Biochemist: The target is a DUF6036 domain-containing protein from a Euzebyales bacterium.

Target sequence: MSGYPLLDAARLRAAFGLLDRALARRRVKADVLLYGGAAMLLAYDADRSTRDADSVFRPDGPVLEAAAEVADELGLGRGWLNQQASVYLPPAATTHERAVFDRPVHDGPNLRVTAMNPRYLLAMKVHASRGDQDVTDIGVLADALGLADATEVLAVAQDVYGDEPLPARSRPAVETALERRGGERGRNGS

Starting minibinder: SAEADRQRALIEIIMRPIRQHIAKLRRQIAAAGGARRRGLEEELALMQRRLRRLQRELKPVNQ

Computed backbone of the complex, before any changes:
């Protein structure tokens, strides 16, 4: 389905620089709020690539137009910057936006990009728990938060989502993630 | 206030894809049966719950 190149940190930073300039030509100032793999890549120095930048941006019409121009210039897919996963954002993303998206990624004349912090990223990954990448990301985020106990990790995610129950698959995904991190730490510490 | 306007704009932007997802789920449910249909119905209920929450957030907190 996708024939577009993966995004690494350098390509994403270049894309945001071009986006800033495209917005300037349109006389628009915009915010981009990042989560998912792009947030992990840019704000937390994860050594990985991602297919796109999961986000919410405002104003969305002008940002979409500018992002299409950037895609053409860099040979990226037109959905490289997209809002499709925003349906899964936790409640605090709207009620406490600044506390959730508090990690600076880009701050230019016409564009500010901030990333979701590890607590909320962890909760989103635990809620999703749909594949091996989610398991890997849970481990990275749990380490960043100093959480080594599956019950603690699940409690953080449940607190973030309030009354919304976590899927049954979340517990085994968290247990697997922590087991992998524990084995990795033991190997490095020896 | 500028903060309230910013929050309202974010809520409205997020509600659009939720509405689109609900419409897609309804079409898929109409064509599905068995366990697949039950899974789609659970996701629909989740999206409807999230939409209602966001609609409540749009109401001003005054007075």
């Amino acid at each position: 389905m996708s024939g577009y190149p993966l995004l690494d940190a350098a390509r994403l930073r270049a894309a945001f620089g071009l986006l800033d300039r495209a917005l300037a030509r349109r006389r628009v100032k915009a915010d981009v709020l990042l989560y998912g793999g792009a947030a992990m890549l840019l704000a937390y120095d994860a050594d990985r690539s991602t297919r796109d930048a999961d986000s919410v941006f405002r104003p969305d019409g002008p940002v979409l137009e500018a992002a299409a121009e950037v895609a053409d210039e860099l040979g990226l897919g037109r959905g490289w910057l997209n809002q499709q996963a925003s349906v899964y954002l936790p409640p605090a993303a709207t009620t406490h936006e600044r506390a959730v998206f508090d990690r600076p990624v880009h701050d230019g004349p016409n564009l500010r990009v901030t990333a979701m912090n590890p607590r909320y990223l962890l909760a989103m990954k635990v809620h999703a728990s749909r594949g091996d990448q989610d398991v890997t990301d849970i481990g990275v985020l749990a380490d960043a938060l100093g959480l080594a106990d599956a019950t603690e990790v699940l409690a953080v995610a449940q607190d973030v989502y309030g009354d919304e129950p976590l899927p049954a698959r979340s517990r085994p995904a968290v247990e697997t993630a922590l087991e992998r991190r524990g084995g990795e730490r033991g190997r490095n510490g020896s | 206030s500028a903060e309230a306007d910013r929050q309202r704009a974010l809520i409205e932007i997020i509600m659009r894809p939720i509405r689109q997802h609900i419409a897609k789920l309804r079409r898929q449910i109409a064509a599905a049966g068995g366990a697949r249909r039950r899974g789609l119905e659970e996701e629909l209920a989740l999206m409807q719950r999230r939409l209602r929450r966001l609609q409540r957030e749009l109401k001003p907190v005054n007075q």

Structural biologist: Every structure and binding outcome here comes from computation rather than experiment.

Biochemist: Is the R50H variant predicted to be a poorer binder than the starting design?

Structural biologist: No, a better one, and it becomes the current lead. On binder helix 2, R50 hydrogen-bonds to the target's V87 backbone, rests against Y88 and forms a salt bridge with E164. H50 keeps the backbone bond and both touches and hydrogen-bonds to E164. The binder's I14 and E43 also gain packing against target S86 and Y88, so the compact ring may let the helices settle more snugly.

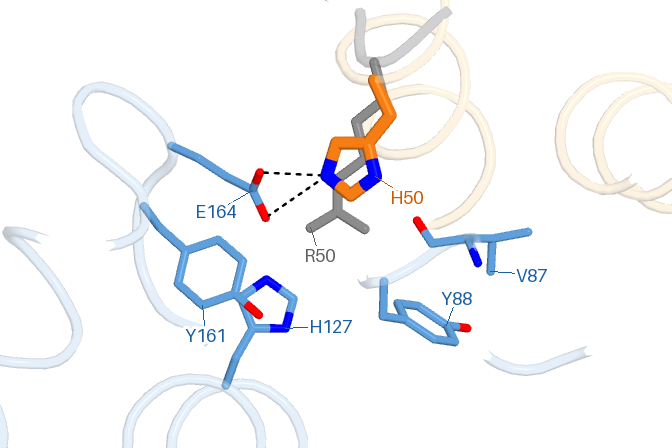
R50H near target V87, Y88 and E164, with the old side chain gray, the new one orange and target residues blue. The close-ups each come from a single predicted structure, whose polar contacts are dashed; only those that persist from model to model count as bonds in the text.

Biochemist: Say we engineer E57R into the current lead. Predicted gain, loss or no real change in binding?

Structural biologist: A large loss. E57, late in helix 2, hydrogen-bonds to target T94 and leans on T95. Arginine keeps the bond but leaves T95, and binder helix 1 loses contacts with target R58, S86 and V87. The longer, oppositely charged side chain may shift the whole binder.

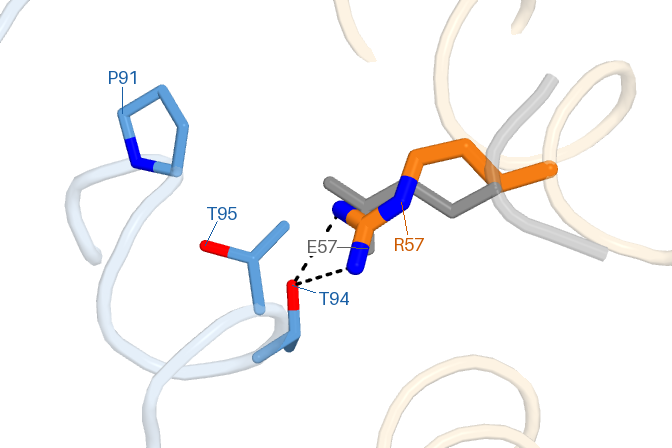
E57R beside target P91, T94 and T95.

Biochemist: Would you expect E41Q to push affinity up or down?

Structural biologist: Neither direction, the prediction suggests. Position 41 on helix 2 makes no lasting target contact as glutamate or glutamine, which probably explains why its charge matters little. The current lead stays.

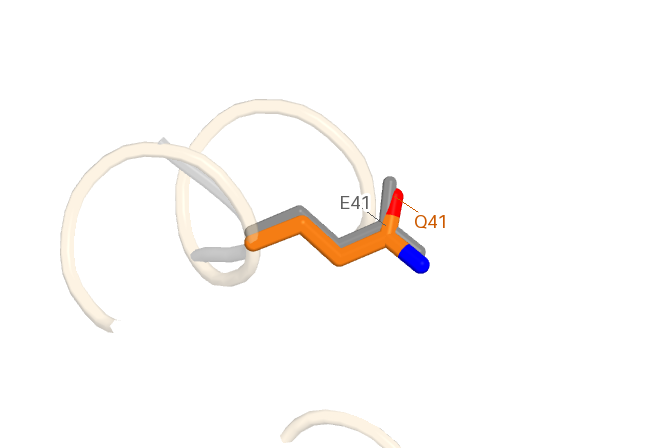
E41Q, with no target residue close enough to be drawn.

Biochemist: Does E3Q sacrifice binding strength?

Structural biologist: No, predicted strength is preserved, though the change isn't carried forward. E3, at the start of helix 1, forms a salt bridge with target R98, while neutral glutamine finds no stable partner. That bridge seems dispensable, as solvent-exposed ion pairs often are.

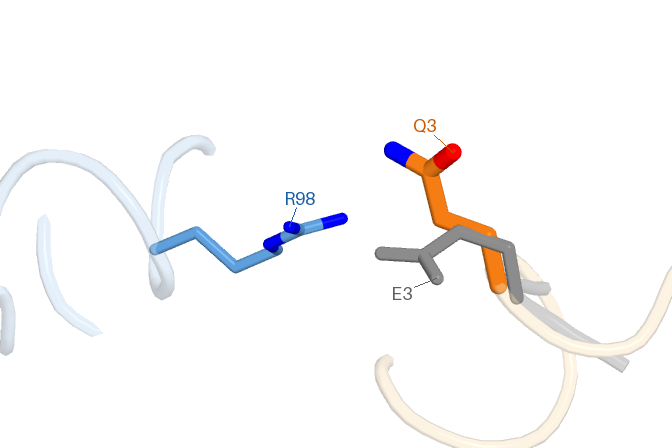
E3Q and target R98.

Biochemist: Is the L54Q variant modelled as a stronger binder than the current lead?

Structural biologist: No, much weaker. L54 on helix 2 only grazes target T94, yet with glutamine the binder has no reliable placement. That slight contact doesn't explain the drop. Leucine might support the packing between the binder's own helices, which a polar amide would do poorly.

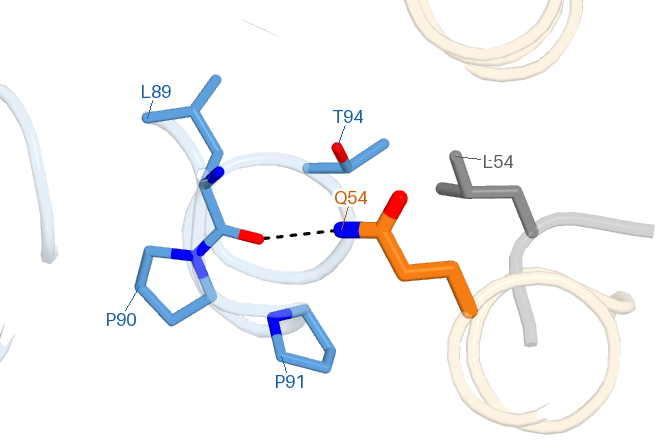
L54Q near target L89, P90, P91 and T94.

Biochemist: Would L46H with H50Y disrupt binding?

Structural biologist: Yes, predicted binding is badly disrupted. On helix 2, L46 lies against target Y88 and E164; histidine gives up Y88 and adds a hydrogen bond to E164. Y50 loses E164 and moves its backbone bond from target V87 to L89. The extra packing that came with H50 also disappears. The new rings may fit this patch poorly, but I can't apportion the blame.

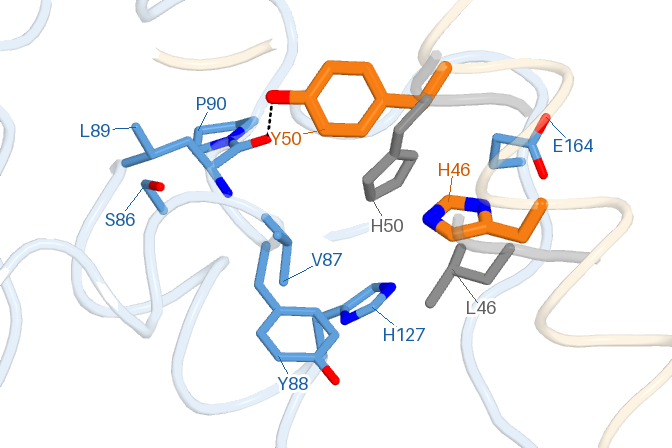
L46H and H50Y near target V87, Y88, L89 and E164.

Biochemist: Is a design with M47F and R53Y a poorer binder?

Structural biologist: Yes, far poorer in the prediction. Both helix 2 positions keep their target partners, V87 and Y88 for 47 and P91 for 53. Elsewhere, the binder's I14 leaves target S86 and L89 for T94, Q7 and I11 reach T95, and E43 loses its hydrogen bond to Y88. Perhaps the rigid aromatics nudge the binder out of its seat.

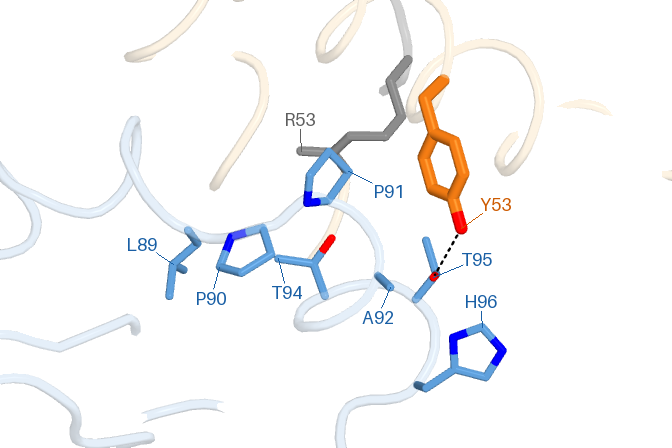
R53Y beside target P90, P91 and A92.

Biochemist: Say we combine L10H with M47F. Gain, loss or no real change?

Structural biologist: A large predicted loss. L10 on helix 1 nestles among target L33, V56, T94 and E97, while M47 covers V87 and Y88. With both replaced, the model can't place the binder with confidence. Burying a polar histidine against aliphatic side chains could be costly, but M47F also appears in the previous weak design, so neither is isolated.

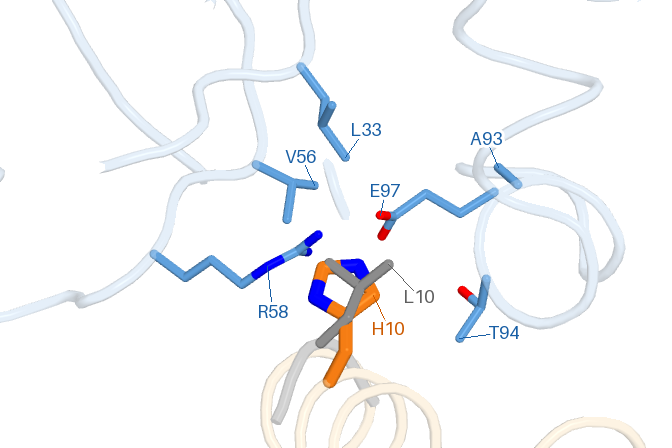
L10H among target L33, V56, T94 and E97.

Biochemist: What's your view of A9R with I14L: affinity up or down?

Structural biologist: Sharply down, as computed. On helix 1, A9 just brushes target R58, and I14 sits against S86 and L89. The variant's binding position is uncertain, so I can't describe new contacts. Arginine could repel R58, or leucine's different branching could spoil the fit.

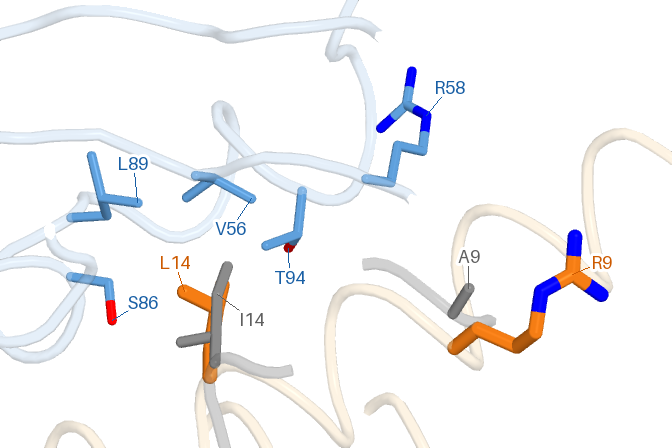
A9R and I14L near target R58, S86 and L89.

Biochemist: Does Q7R with L10S sacrifice binding strength?

Structural biologist: Yes, a great deal of predicted strength. Q7 on helix 1 hydrogen-bonds to the target's T94 backbone, whereas R7 hardly reaches that residue. S10 replaces leucine's packing with hydrogen bonds to target R58 and E97, and the binder's R6 loses its bond to the R58 backbone. The new polar contacts apparently can't make up for what the pair removes.

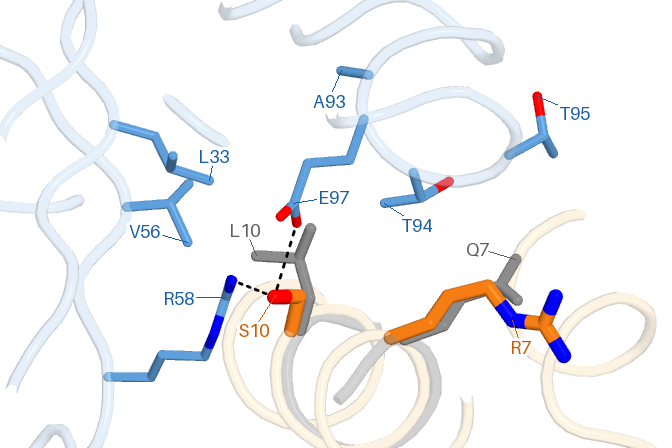
Q7R and L10S near target R58, T94 and E97.

Biochemist: Is the design with Q7R and H50K a stronger binder?

Structural biologist: No, it's predicted to be weaker. Here R7 retains the bond to the target's T94 backbone. K50 forms a salt bridge with target E164, but its backbone bond moves from V87 to L89, and the binder's I14 and E43 lose their packing on S86 and Y88. That looser fit may matter, though either change could cause it.

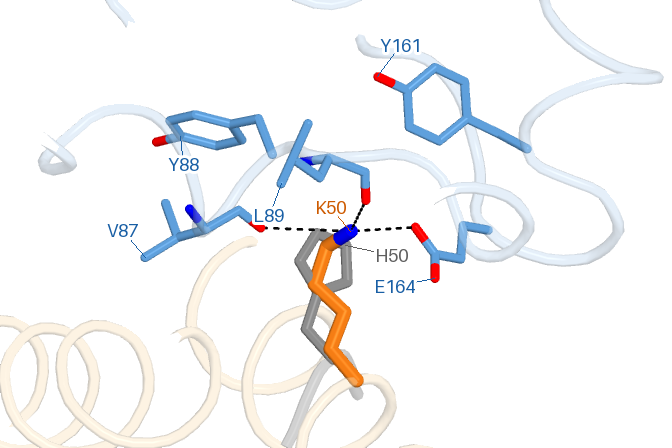
H50K near target V87, L89 and E164.

Biochemist: Would L10F with E43D disrupt binding?

Structural biologist: Yes, severely, according to the model. F10 keeps leucine's partners and also reaches target L89, A93 and F101. On helix 2, E43 both packs against and hydrogen-bonds to target Y88, and the shorter aspartate does neither. The binder's R6, I14 and H50 shed contacts too. The larger ring may wedge the surfaces apart, or losing Y88 may be what hurts.

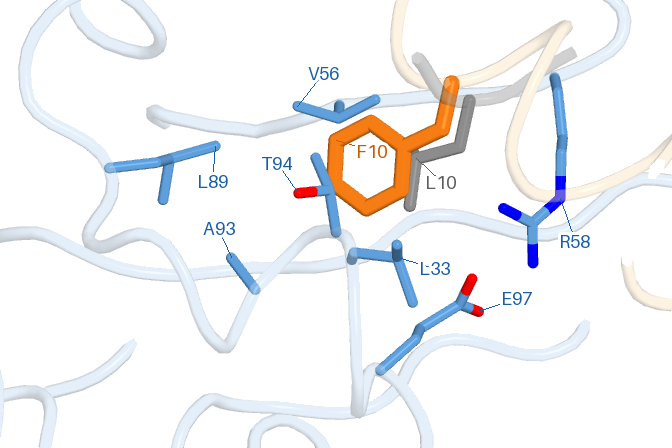
L10F among target L33, V56, L89, A93 and E97.

Biochemist: Is the variant with I13K and E43I a poorer binder?

Structural biologist: Yes, it's predicted to be much poorer, and no convincing bound arrangement emerges. I13 on helix 1 rests against target R58 and D60, so lysine would bring a positive charge near an arginine as well as an aspartate. Isoleucine at 43 cannot offer glutamate's hydrogen bond to target Y88. Either might contribute.

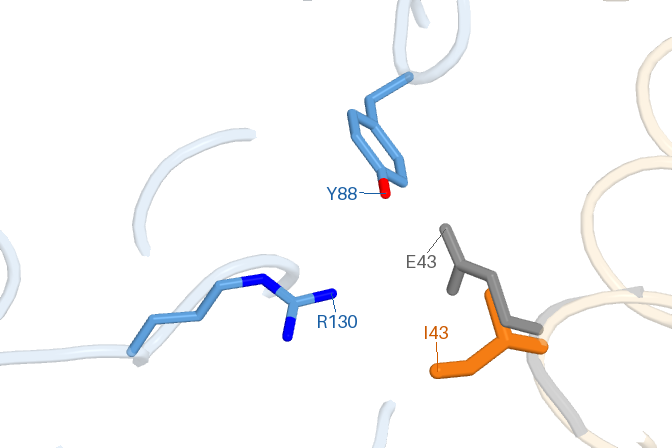
E43I laid onto the earlier design's pose, near target Y88 and R130.

Biochemist: Say we introduce I14E alone. Gain, loss or no real change?

Structural biologist: A large computed loss. Isoleucine tucks against target S86 and L89, while the glutamate variant has no dependable docking position. The likely reason is the cost of stripping water from a charged group at a largely nonpolar contact.

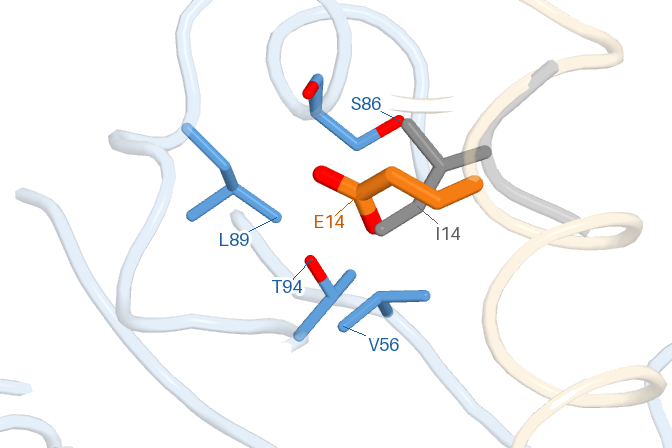
I14E laid onto the earlier design's pose, near target V56, S86 and L89.

Biochemist: Do you expect P17M with P60E to push affinity up or down?

Structural biologist: Up in the prediction, so this becomes the current lead. P17 on helix 1 touches target V87. Methionine reaches Q83 instead, and the binder's H21 now meets V87, although R6 loses its bond to the target's R58 backbone. Position 60, late in helix 2, has no lasting contact before or after. Prolines strain helices, so removing either could help, as could methionine's reach.

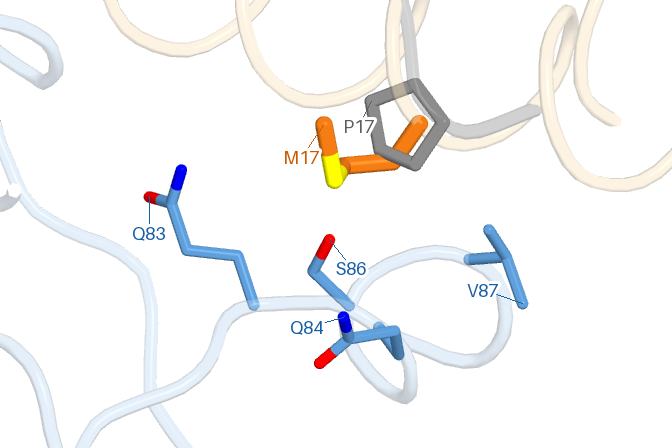
P17M near target Q83, Q84, S86 and V87.

Biochemist: Does H21Y with H50K sacrifice binding strength?

Structural biologist: No, predicted strength is about the same, and the current lead stays. On helix 1, Y21 keeps histidine's contact with target V87 and adds a hydrogen bond to Y88. K50 loses the bond to the target's V87 backbone and holds only a salt bridge with E164. A gain and a loss may cancel, or both changes may be nearly neutral.

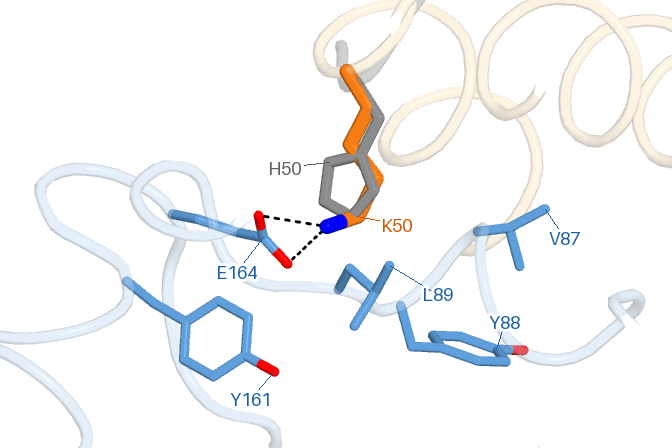
H50K beside target V87, Y88 and E164.

Biochemist: Is the design with E43P and E57R a stronger binder than the current lead?

Structural biologist: No, weaker in the model. P43 loses both contacts with target Y88 and puts a proline into helix 2. R57 touches target T95 but no longer hydrogen-bonds to T94, and the binder's Q7 stops packing against T94. E57R alone harms the earlier lead, so it plausibly contributes here.

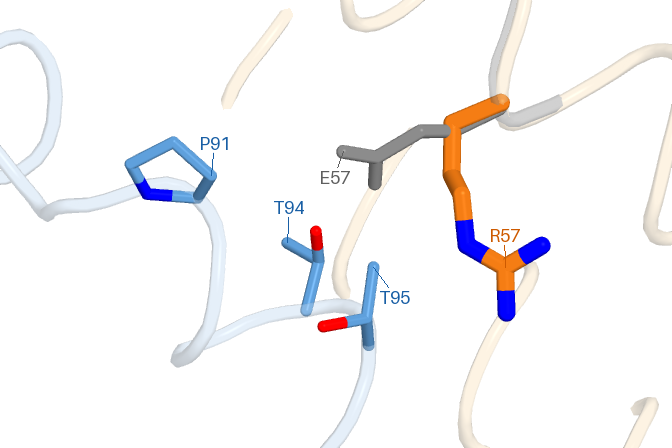
E57R near target P91, T94 and T95.

Biochemist: Which design is best overall?

Structural biologist: The one carrying R50H, P17M and P60E. It is predicted to bind far better than the start, with a confidently modelled interface.

Final sequence: SAEADRQRALIEIIMRMIRQHIAKLRRQIAAAGGARRRGLEEELALMQRHLRRLQRELKEVNQ

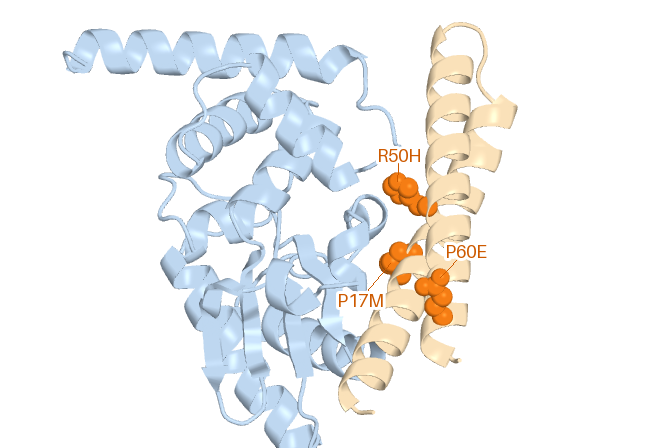
The final complex, with the target pale blue, the binder pale orange and side chains that differ from the start as orange spheres.

Biochemist: So what does this target want from a binder?

Structural biologist: The predictions favor an aliphatic face on helix 1: L10 against target L33 and V56, I11 against T94, I13 against V56, R58 and D60, and I14 against S86 and L89. Farther along, the binder's M17 meets target Q83, while I18, H21 and helix 2's M47 gather around V87.

Polar side chains complete the modelled fit. The binder's Q7 and E57 hydrogen-bond to target T94, E43 to Y88, and compact H50 to the V87 backbone and E164. Binder R16 and R49 pair with target D60 and D163. The charges at binder positions 3 and 41 look optional.

The predictions argue against glutamate at 14, glutamine at 54 and arginine at 57. With less certainty, since the changes come in pairs, they also disfavor polar or bulkier residues at 10, phenylalanine at 47, and replacements at 43 that give up the target's Y88.